Biochemist: The target is UPF0235 protein D7H99_01040, from archaea, and the binder is a nanobody. Each chain is numbered sequentially from its first residue.

Target: MTLDGQAILHVKVHPAAKEEGIIGYNEWSGELKIAVKAIAEGGKANKALIHVISKSFNLPKEAVEITTGLKLKSKKVKLSTTDIQQIKDIIERKLA

Starting nanobody: QVQLQESGGGLVQAGDSLRLSCAASGRTSGITAMGWFRQAPGKEREFVAASGRRTEYADSVKGRFTISRNNAKNTVYLQMNSLKPEDTAVYYCVASELTVTTDEDGGLFTLYWGQGTQVTVSS

Structure prediction before any mutation:
């Protein structure tokens, strides 16, 4: 039986931003800071967050799931992937 | 994998200075930041200062404390000037390493903590 792989991101969302993307991290809270242009209304920021993460980590949108904090700026996001090193490499490159 | 050894704590009077040191050993190449937290009796641990992508200070210590780092010795220092009784706490050295976990209880960073060094400031 083969188990699916996953990576867990702790994310702090900054809605209604001028620019979208991964904008930083807080090493002490363990949160990746992600900006979205969408406002925090009716799930618009969550949909935008999934899109930004999908693009940033080269994953289909279906592989990106907000598992905790749907109504909070601090969220846990599951990435369905077996290539954990790629996720780490992408984070390191964007935040070097 | 990473061990942190603190030194420099002690008992001083208000207005005095102290310099804390923290040396990192082990697999230090993955450390992205080093810093200091403190915990006073009956209170939650709070951020003091960090040296990483940028230098950061808690508002309560800004202008009085200075963090510096000697990369060749994998050592971080906290110069604490104009000490006040409210600075009394156990001071913990901390280091962070970027790790991506598969565990839902894990996070993006692994934190390594020192054992703490007591700083007591009498009035």
């Amino acid at each position: 039986m083969t188990l699916d792989g996953q990576a867990i991101l702790h994310v702090k969302v900054h809605p209604a931003a001028k620019e979208e993307g991964i904008i930083g991290y807080n090493e002490w809270s363990g949160e990746l800071k992600i900006a979205v242009k969408a406002i925090a209304e009716g799930g618009k920021a969550n949909k935008a967050l999934i899109h930004v993460i999908s693009k940033s980590f080269n994953l289909p949108k279906e592989a990106v799931e907000i598992t905790t904090g749907l109504k909070l700026k601090s969220k846990k996001v599951k990435l369905s992937t077996t290539d954990i090193q790629q996720i780490k490499d992408i984070i390191e490159r964007k935040l070097a | 994998q990473v061990q942190l050894q603190e030194s420099g704590g002690g008992l001083v009077q208000a207005g005095d200075s102290l310099r804390l040191s923290c040396a990192a050993s082990g697999r230090t190449s993955g450390i992205t930041a080093m810093g200091w937290f403190r915990q006073a009796p009956g209170k939650e641990r709070e951020f003091v200062a960090a040296s990483g992508r940028r230098t950061e200070y808690a508002d309560s210590v800004k202008g009085r404390f200075t963090i510096s780092r000697n990369n060749a010795k994998n050592t971080v220092y906290l110069q604490m000037n104009s000490l006040k009784p409210e600075d009394t706490a156990v001071y913990y050295c901390v280091a962070s390493e970027l790790t991506v976990t598969t565990d839902e209880d894990g996070g993006l960073f692994t934190l390594y903590w020192g054992q703490g060094t007591q700083v007591t400031v009498s009035s």

Every structure and every change in binding discussed here is computed by a structure prediction model, not measured at the bench.

Biochemist: Characterise the effect of G107L, in CDR3, on binding to the target.

Structural biologist: Binding is predicted to suffer, so the starting sequence remains the working design. G107 only grazes the target's H10, and L107 does no more. Meanwhile the binder's S96 loses its contact with W28. The larger side chain adds bulk without gaining a partner, which may be why the substitution costs something.

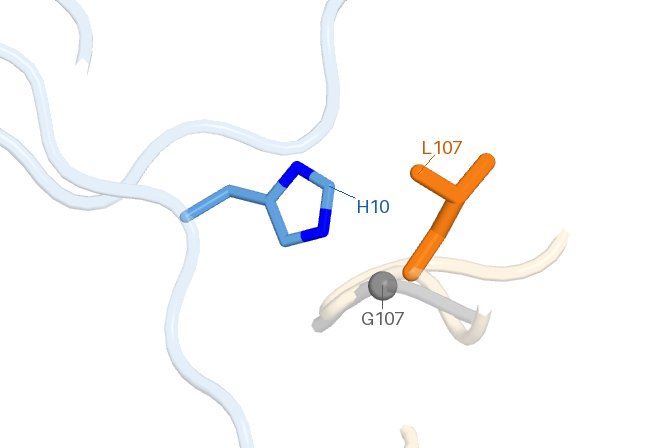
Close-up of G107L near the target's H10, with the old side chain gray, the new one orange and the target blue. Here and below, any dashes link polar atoms that lie close in one sampled model; the description keeps to bonds found in a majority of the models.

Biochemist: Does S96L/E104N, a pair within CDR3, reduce the binder's affinity for the target?

Structural biologist: Yes, predicted affinity drops a long way, and the pair is dropped. In the working design, S96 lies against E27 and W28, while the backbone of E104 hydrogen-bonds to K76. The model can't place the variant reliably, so its new contacts are unknown. Swapping glutamate for asparagine removes a negative charge near K76, which may hurt, but the trial can't separate that from the larger side chain at 96.

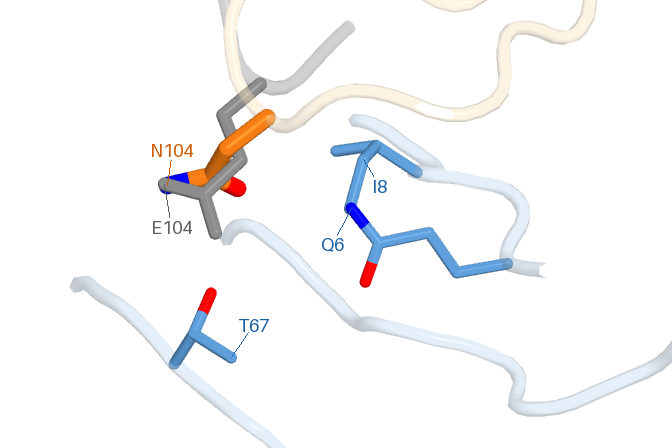
Close-up of E104N, with the target's Q6, I8 and T67.

Biochemist: Would the S96A variant be a stronger or a weaker candidate for binding the target?

Structural biologist: Neither; it is predicted to be about equivalent, and S96 stays. A96 still rests against E27 and W28, as the serine does. Elsewhere, F109 loses its contact with G30. Alanine is close to serine in size, which probably explains why so little changes: at this point the serine's hydroxyl has no hydrogen bond to lose.

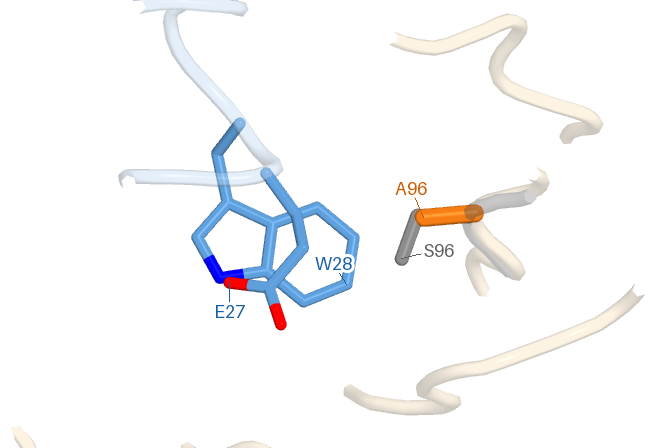
Close-up of S96A, with the target's E27 and W28.

Biochemist: What happens to binding if we go with F109A, near the end of CDR3?

Structural biologist: It improves, by the model's reckoning, and F109A joins the working design. F109 sits on Y25, E27 and G30, whereas A109 merely brushes all three. Around it, the S96 side chain gains a hydrogen bond to the backbone of E27, L98 reaches Y25, and the backbone of E104 bonds to H10. R53 lets go of Y25. Losing a bulky ring may let its neighbours settle closer.

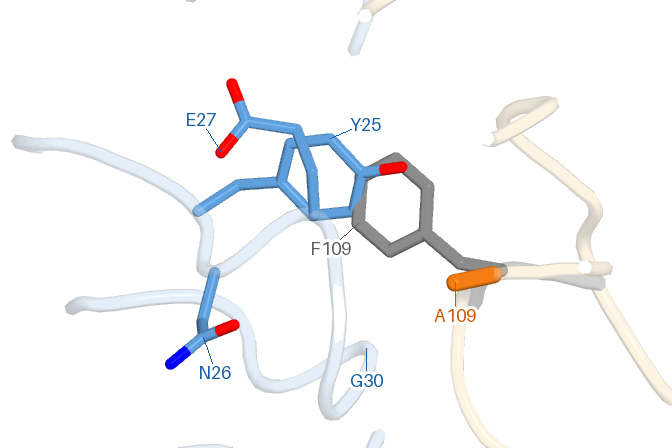
Close-up of F109A, with the target's Y25, N26, E27 and G30.

Biochemist: Is the T32N/A50G variant, with one change in CDR1 and one in CDR2, predicted to bind the target more strongly?

Structural biologist: Yes, it appears to bind more strongly, and both substitutions are carried forward. The contacts don't explain why. T32 hydrogen-bonds to Y25 and lies against it, while N32 only skims Y25 and E27. A50 sits on W28, and G50 hardly meets it. F47 gains contact with W28, but E56 now lies near E27, a like charge, and L98 loses E92. Nor can the trial say which substitution matters.

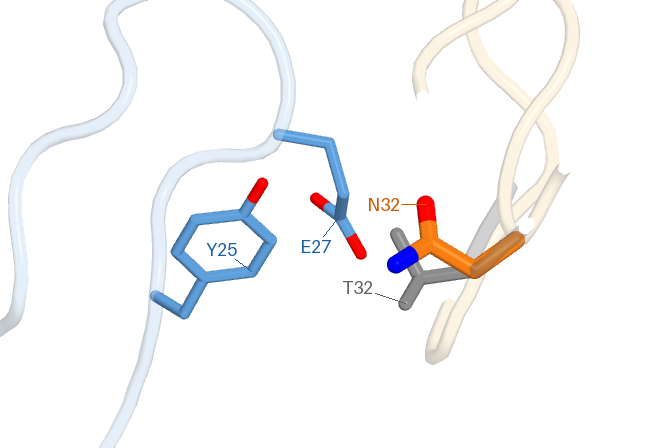
Close-up of T32N, with the target's Y25 and E27.

Biochemist: Does G107S/L108Y, two neighbours in CDR3, make this binder a better binder?

Structural biologist: No, a worse one, the model predicts, so neither is kept. L108 nestles among L9, Y25, G30, L32 and I91, with backbone hydrogen bonds to Y25 and G30. Y108 keeps L9 and G30, adds H10, and loses the rest along with those bonds. S107 has no lasting contact, and D105 loses its salt bridge with K76. Tyrosine is bulkier and more polar than leucine, so it probably suits this greasy patch less well, though S107 may share the blame.

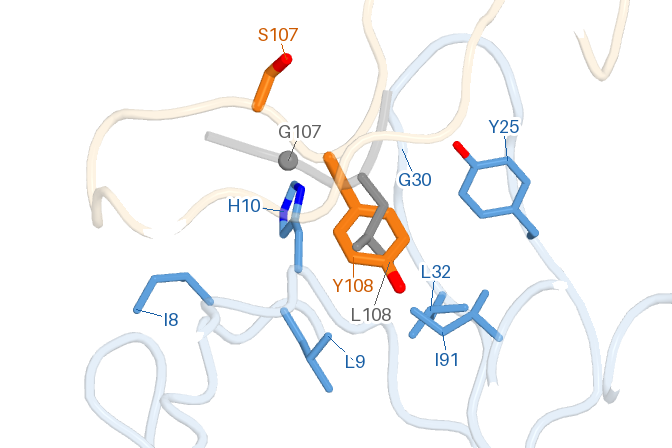
Close-up of G107S and L108Y, with the target's I8, L9, H10, Y25, G30, L32 and I91.

Biochemist: Characterise the effect of E97D/D105V, both in CDR3, on binding to the target.

Structural biologist: Binding is predicted to suffer badly, and the working design stands. Before the change, E97 touches Y25 lightly and D105 forms a salt bridge with K76. The variant's pose is too uncertain to read. Valine has no charge to offer K76, so losing that salt bridge is a plausible part of the cost, but E97D changes at the same time.

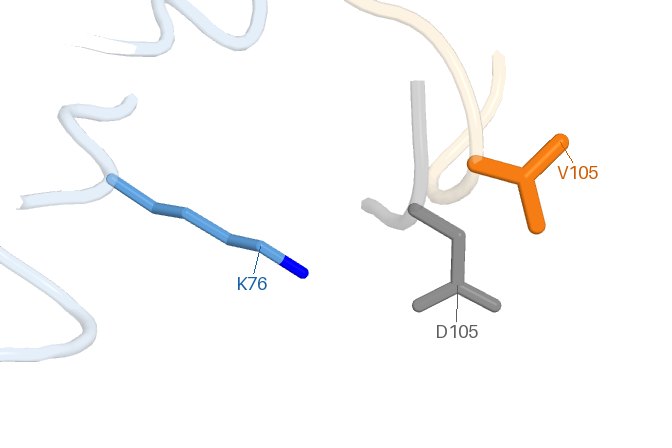
Close-up of D105V, with the target's K76.

Biochemist: Does G35D/E56I, in CDR1 and CDR2, reduce the binder's affinity for the target?

Structural biologist: Yes, affinity is expected to fall sharply, and the pair is set aside. G35 just touches W28, and E56 sits near the like-charged E27. Isoleucine would remove that repulsion, yet the pair still fails, and the model offers no trustworthy placement to show how. One possibility is that D35 puts a charge where the W28 ring needs nonpolar company.

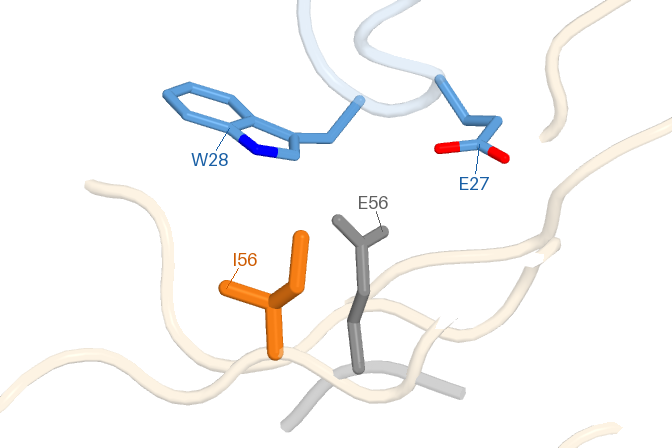
Close-up of E56I, with the target's E27 and W28.

Biochemist: Would the L98W variant, in CDR3, be a stronger or a weaker candidate for binding the target?

Structural biologist: Weaker, it seems, and by a wide margin, so L98 stays. The leucine lies on Y25 and K88. The tryptophan keeps Y25 and swaps K88 for I91 and E92, but its neighbours pay: V100 loses I87, and L108 loses both I91 and its backbone bond with G30. The larger ring probably pushes the nearby loop out of place.

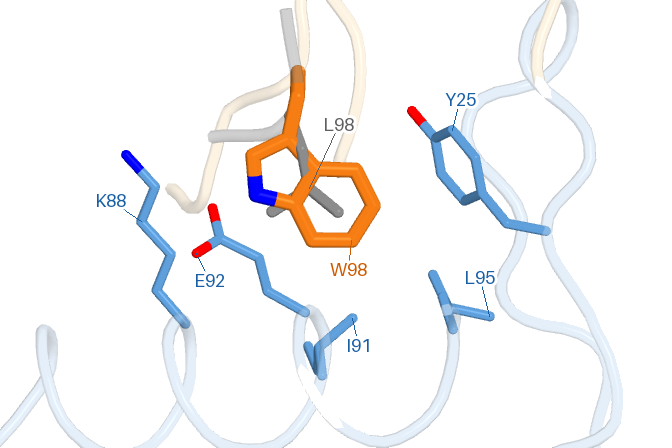
Close-up of L98W, with the target's Y25, K88, I91, E92 and L95.

Biochemist: What happens to binding if we go with T101R, in the middle of CDR3?

Structural biologist: It improves, according to the prediction, and R101 enters the working design. Threonine and arginine make the same backbone-to-backbone hydrogen bond with I8. Nearby, E104 comes to lie against K76 while D105 gives up its salt bridge with that lysine. The arginine side chain shows no contact of its own, so the gain is real in the prediction but unexplained by the contacts.

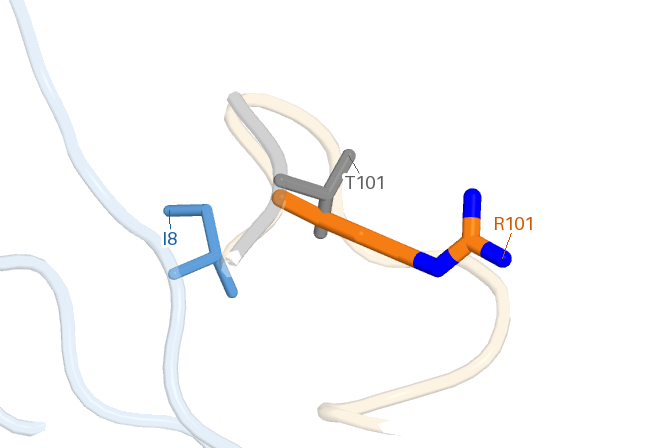
Close-up of T101R, with the target's I8.

Biochemist: Is the T55I/E104P variant, with changes in CDR2 and CDR3, predicted to bind the target more strongly?

Structural biologist: No, it appears comparable, and the working design is unchanged. Residue 55 has no steady contact with the target either way. E104 is busier: it touches I8 and K76, forms a salt bridge with K76, and has backbone hydrogen bonds to H10 and K76. P104 keeps only the backbone bond to K76. D105 regains its salt bridge with K76, which may offset the charge lost at 104.

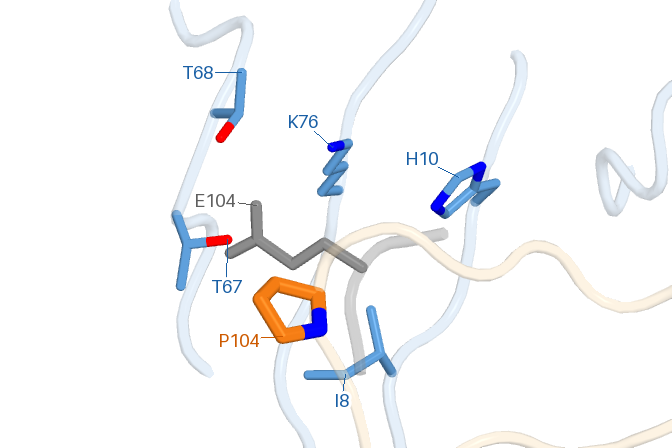
Close-up of E104P, with the target's I8, H10, T67, T68 and K76.

Biochemist: Does L111G, at the far end of CDR3, make this binder a better binder?

Structural biologist: No, a much worse one, by prediction, and L111 is retained. The leucine rests on W28. With glycine there, the model no longer settles on a dependable arrangement. This is a single substitution, so the loss belongs to it alone, and the likely reason is that glycine has no side chain to cover W28.

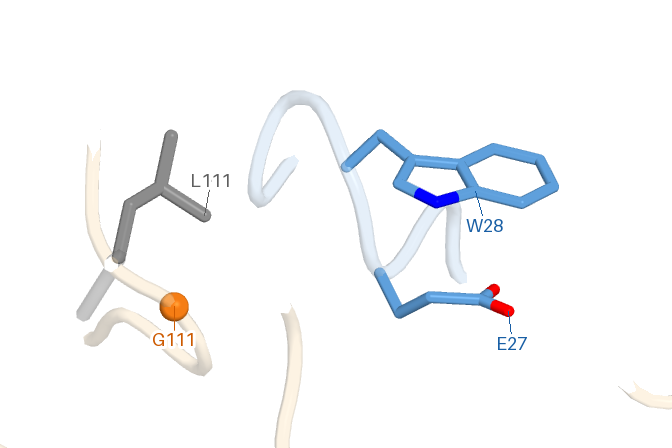
Close-up of L111G, with the target's E27 and W28.

Biochemist: Characterise the effect of N32I/L98I, in CDR1 and CDR3, on binding to the target.

Structural biologist: Binding is predicted to suffer, and neither substitution is kept. I32 makes fuller contact with Y25 than N32 does, and I98 holds Y25 while trading K88 for I91. E104 also gains a hydrogen bond to T67, but L108 loses Y25. Isoleucine is as greasy as leucine but differently shaped, so fit at 98 may matter, although the change at 32 could equally be responsible.

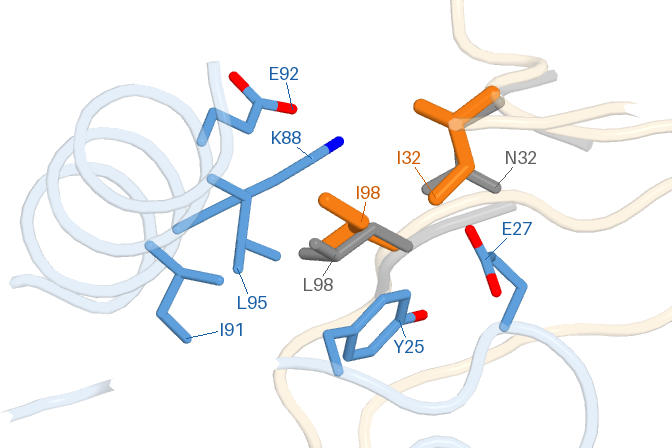
Close-up of N32I and L98I, with the target's Y25, E27, K88, I91, E92 and L95.

Biochemist: Does R101Q/L108Q, both in CDR3, reduce the binder's affinity for the target?

Structural biologist: Yes, affinity seems to decrease, so R101 and L108 remain. Q101 keeps the backbone bond with I8. Q108 stays on L9 and G30, and its side chain bonds to the backbone of H10, but it loses Y25, L32, I91 and the backbone bonds to Y25 and G30. E104 also loses its bond to H10 and its contact with K76. A polar side chain is probably a poor match for L32 and I91, though the change at 101 may contribute.

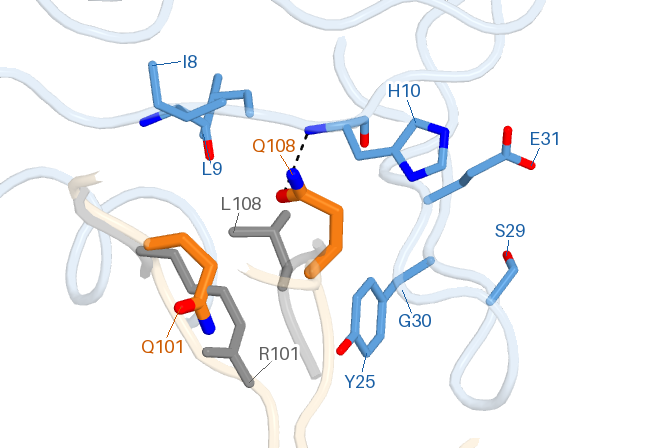
Close-up of R101Q and L108Q, with the target's I8, L9, H10, Y25, S29, G30 and E31.

Biochemist: Would the T55I/D103T variant, in CDR2 and CDR3, be a stronger or a weaker candidate for binding the target?

Structural biologist: Stronger, it seems, and both substitutions are carried forward. Neither residue does much directly: 55 stays clear of the target, and 103 only brushes I8 before and after. E104 gains a hydrogen bond to T67, and L108 loses Y25. R54 no longer sits close to the like-charged K33, and that relief may help. The trial doesn't separate the two substitutions.

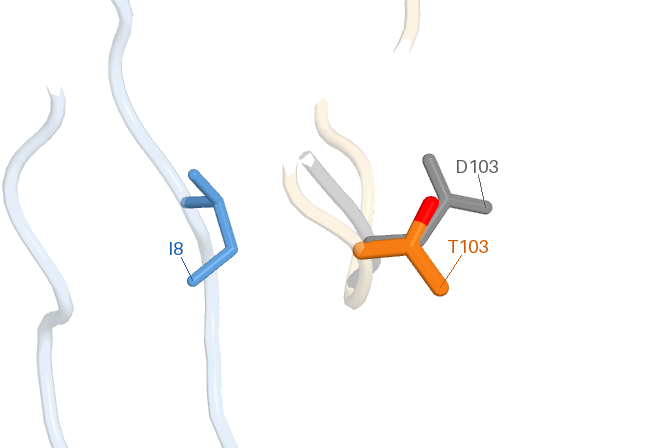
Close-up of D103T, with the target's I8.

Biochemist: What happens to binding if we go with D105G/L111Y, both in CDR3?

Structural biologist: Binding gets much weaker in the prediction, and the pair is rejected. Y111 still covers W28, and its side chain even hydrogen-bonds to the backbone of E27, W28 and G30. Residue 105 grazes H10 either way. But F37 loses W28, S96 loses E27, and T102 loses Q6. The bulkier tyrosine may be displacing its neighbours, though D105G could also be at fault.

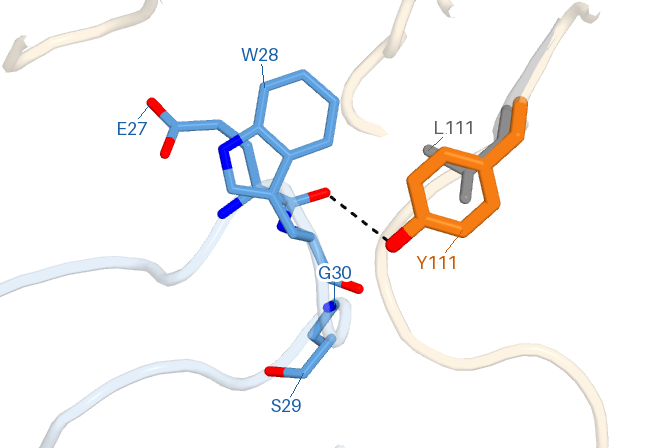
Close-up of L111Y, with the target's E27, W28, S29 and G30.

Biochemist: Is the G107K variant, in CDR3, predicted to bind the target more strongly?

Structural biologist: No, it appears to bind far more weakly, and G107 stays. The glycine skims H10, S29 and G30, while the lysine lies against H10. G106 gains a backbone-to-backbone bond with H10, but T102 loses Q6, and E104 loses I8 and its own backbone bond to H10. A long, charged side chain probably disturbs a tight stretch of loop.

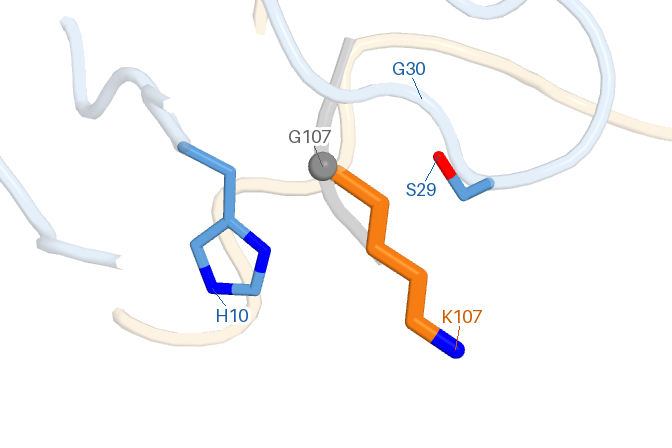
Close-up of G107K, with the target's H10, S29 and G30.

Biochemist: Does S96V/G106W, again in CDR3, make this binder a better binder?

Structural biologist: No, a far worse one, the model predicts, and the working design holds. S96 touches E27 and W28, and its side chain hydrogen-bonds to the backbone of E27. Valine can't make that bond. G106 has only light contact with H10 and S29, where tryptophan is a very large addition. The variant has no clear predicted pose, so the two effects can't be told apart.

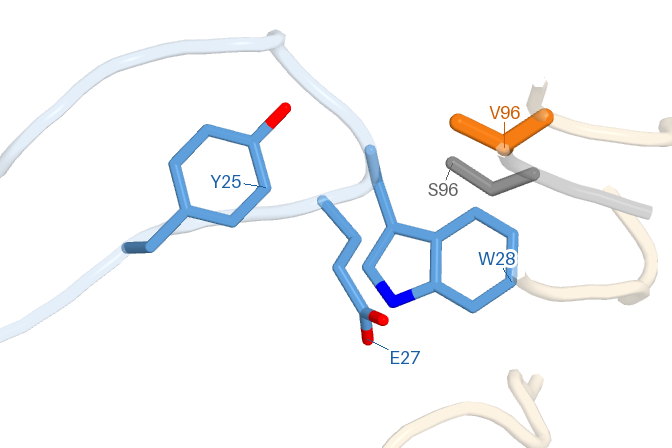
Close-up of S96V, with the target's Y25, E27 and W28.

Biochemist: Which design is the best overall?

Structural biologist: The one carrying T32N, A50G, T55I, T101R, D103T and F109A, which is predicted to bind far better than the start.

Best design: QVQLQESGGGLVQAGDSLRLSCAASGRTSGINAMGWFRQAPGKEREFVAGSGRRIEYADSVKGRFTISRNNAKNTVYLQMNSLKPEDTAVYYCVASELTVRTTEDGGLATLYWGQGTQVTVSS

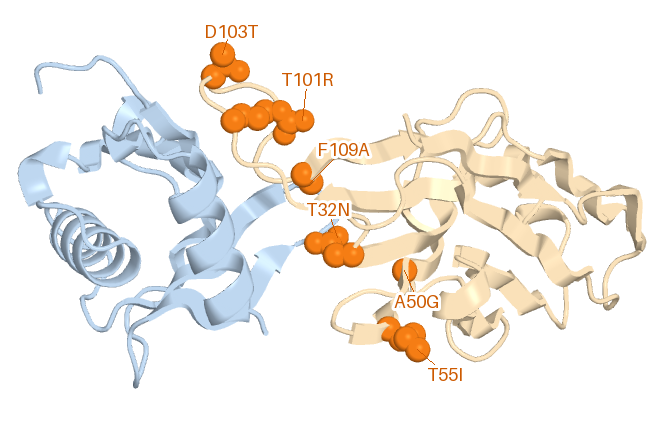
The whole complex, with the target pale blue, the binder pale orange, and the side chains that differ from the start as orange spheres.

Biochemist: So what does this target want from a binder?

Structural biologist: Above all, the predictions favor a nonpolar cover for W28. A33, F37, F47, V94 and L111 all rest on it. L111 has the clearest support, since glycine there is costly by itself; tyrosine also fails, but alongside D105G. At 96, a small side chain is favored: serine and alanine look alike, while leucine and valine fail only in company.

The second need is a set of medium-sized, greasy side chains facing Y25, L9, L32 and the helix residues I84, I87 and I91. L98, V100 and L108 fill that role. Tryptophan at 98 is clearly too much, and isoleucine there is doubtful. At 108, tyrosine and glutamine both lose, each with a partner change.

Around H10 and G30, the loop should stay slim. Glycine at 107 beats leucine and lysine outright, and alanine at 109 beats phenylalanine. Arginine is favored over threonine at 101, for reasons the contacts don't show.

Near K76, an acidic residue makes sense, and E104 also reaches T67 and T68. Still, proline at 104 costs little when paired with T55I, so that glutamate is useful rather than proven essential. What to avoid is bulk in the tight turns, gaps over W28 and, more tentatively, polar side chains in the greasy patch or a charge at 35.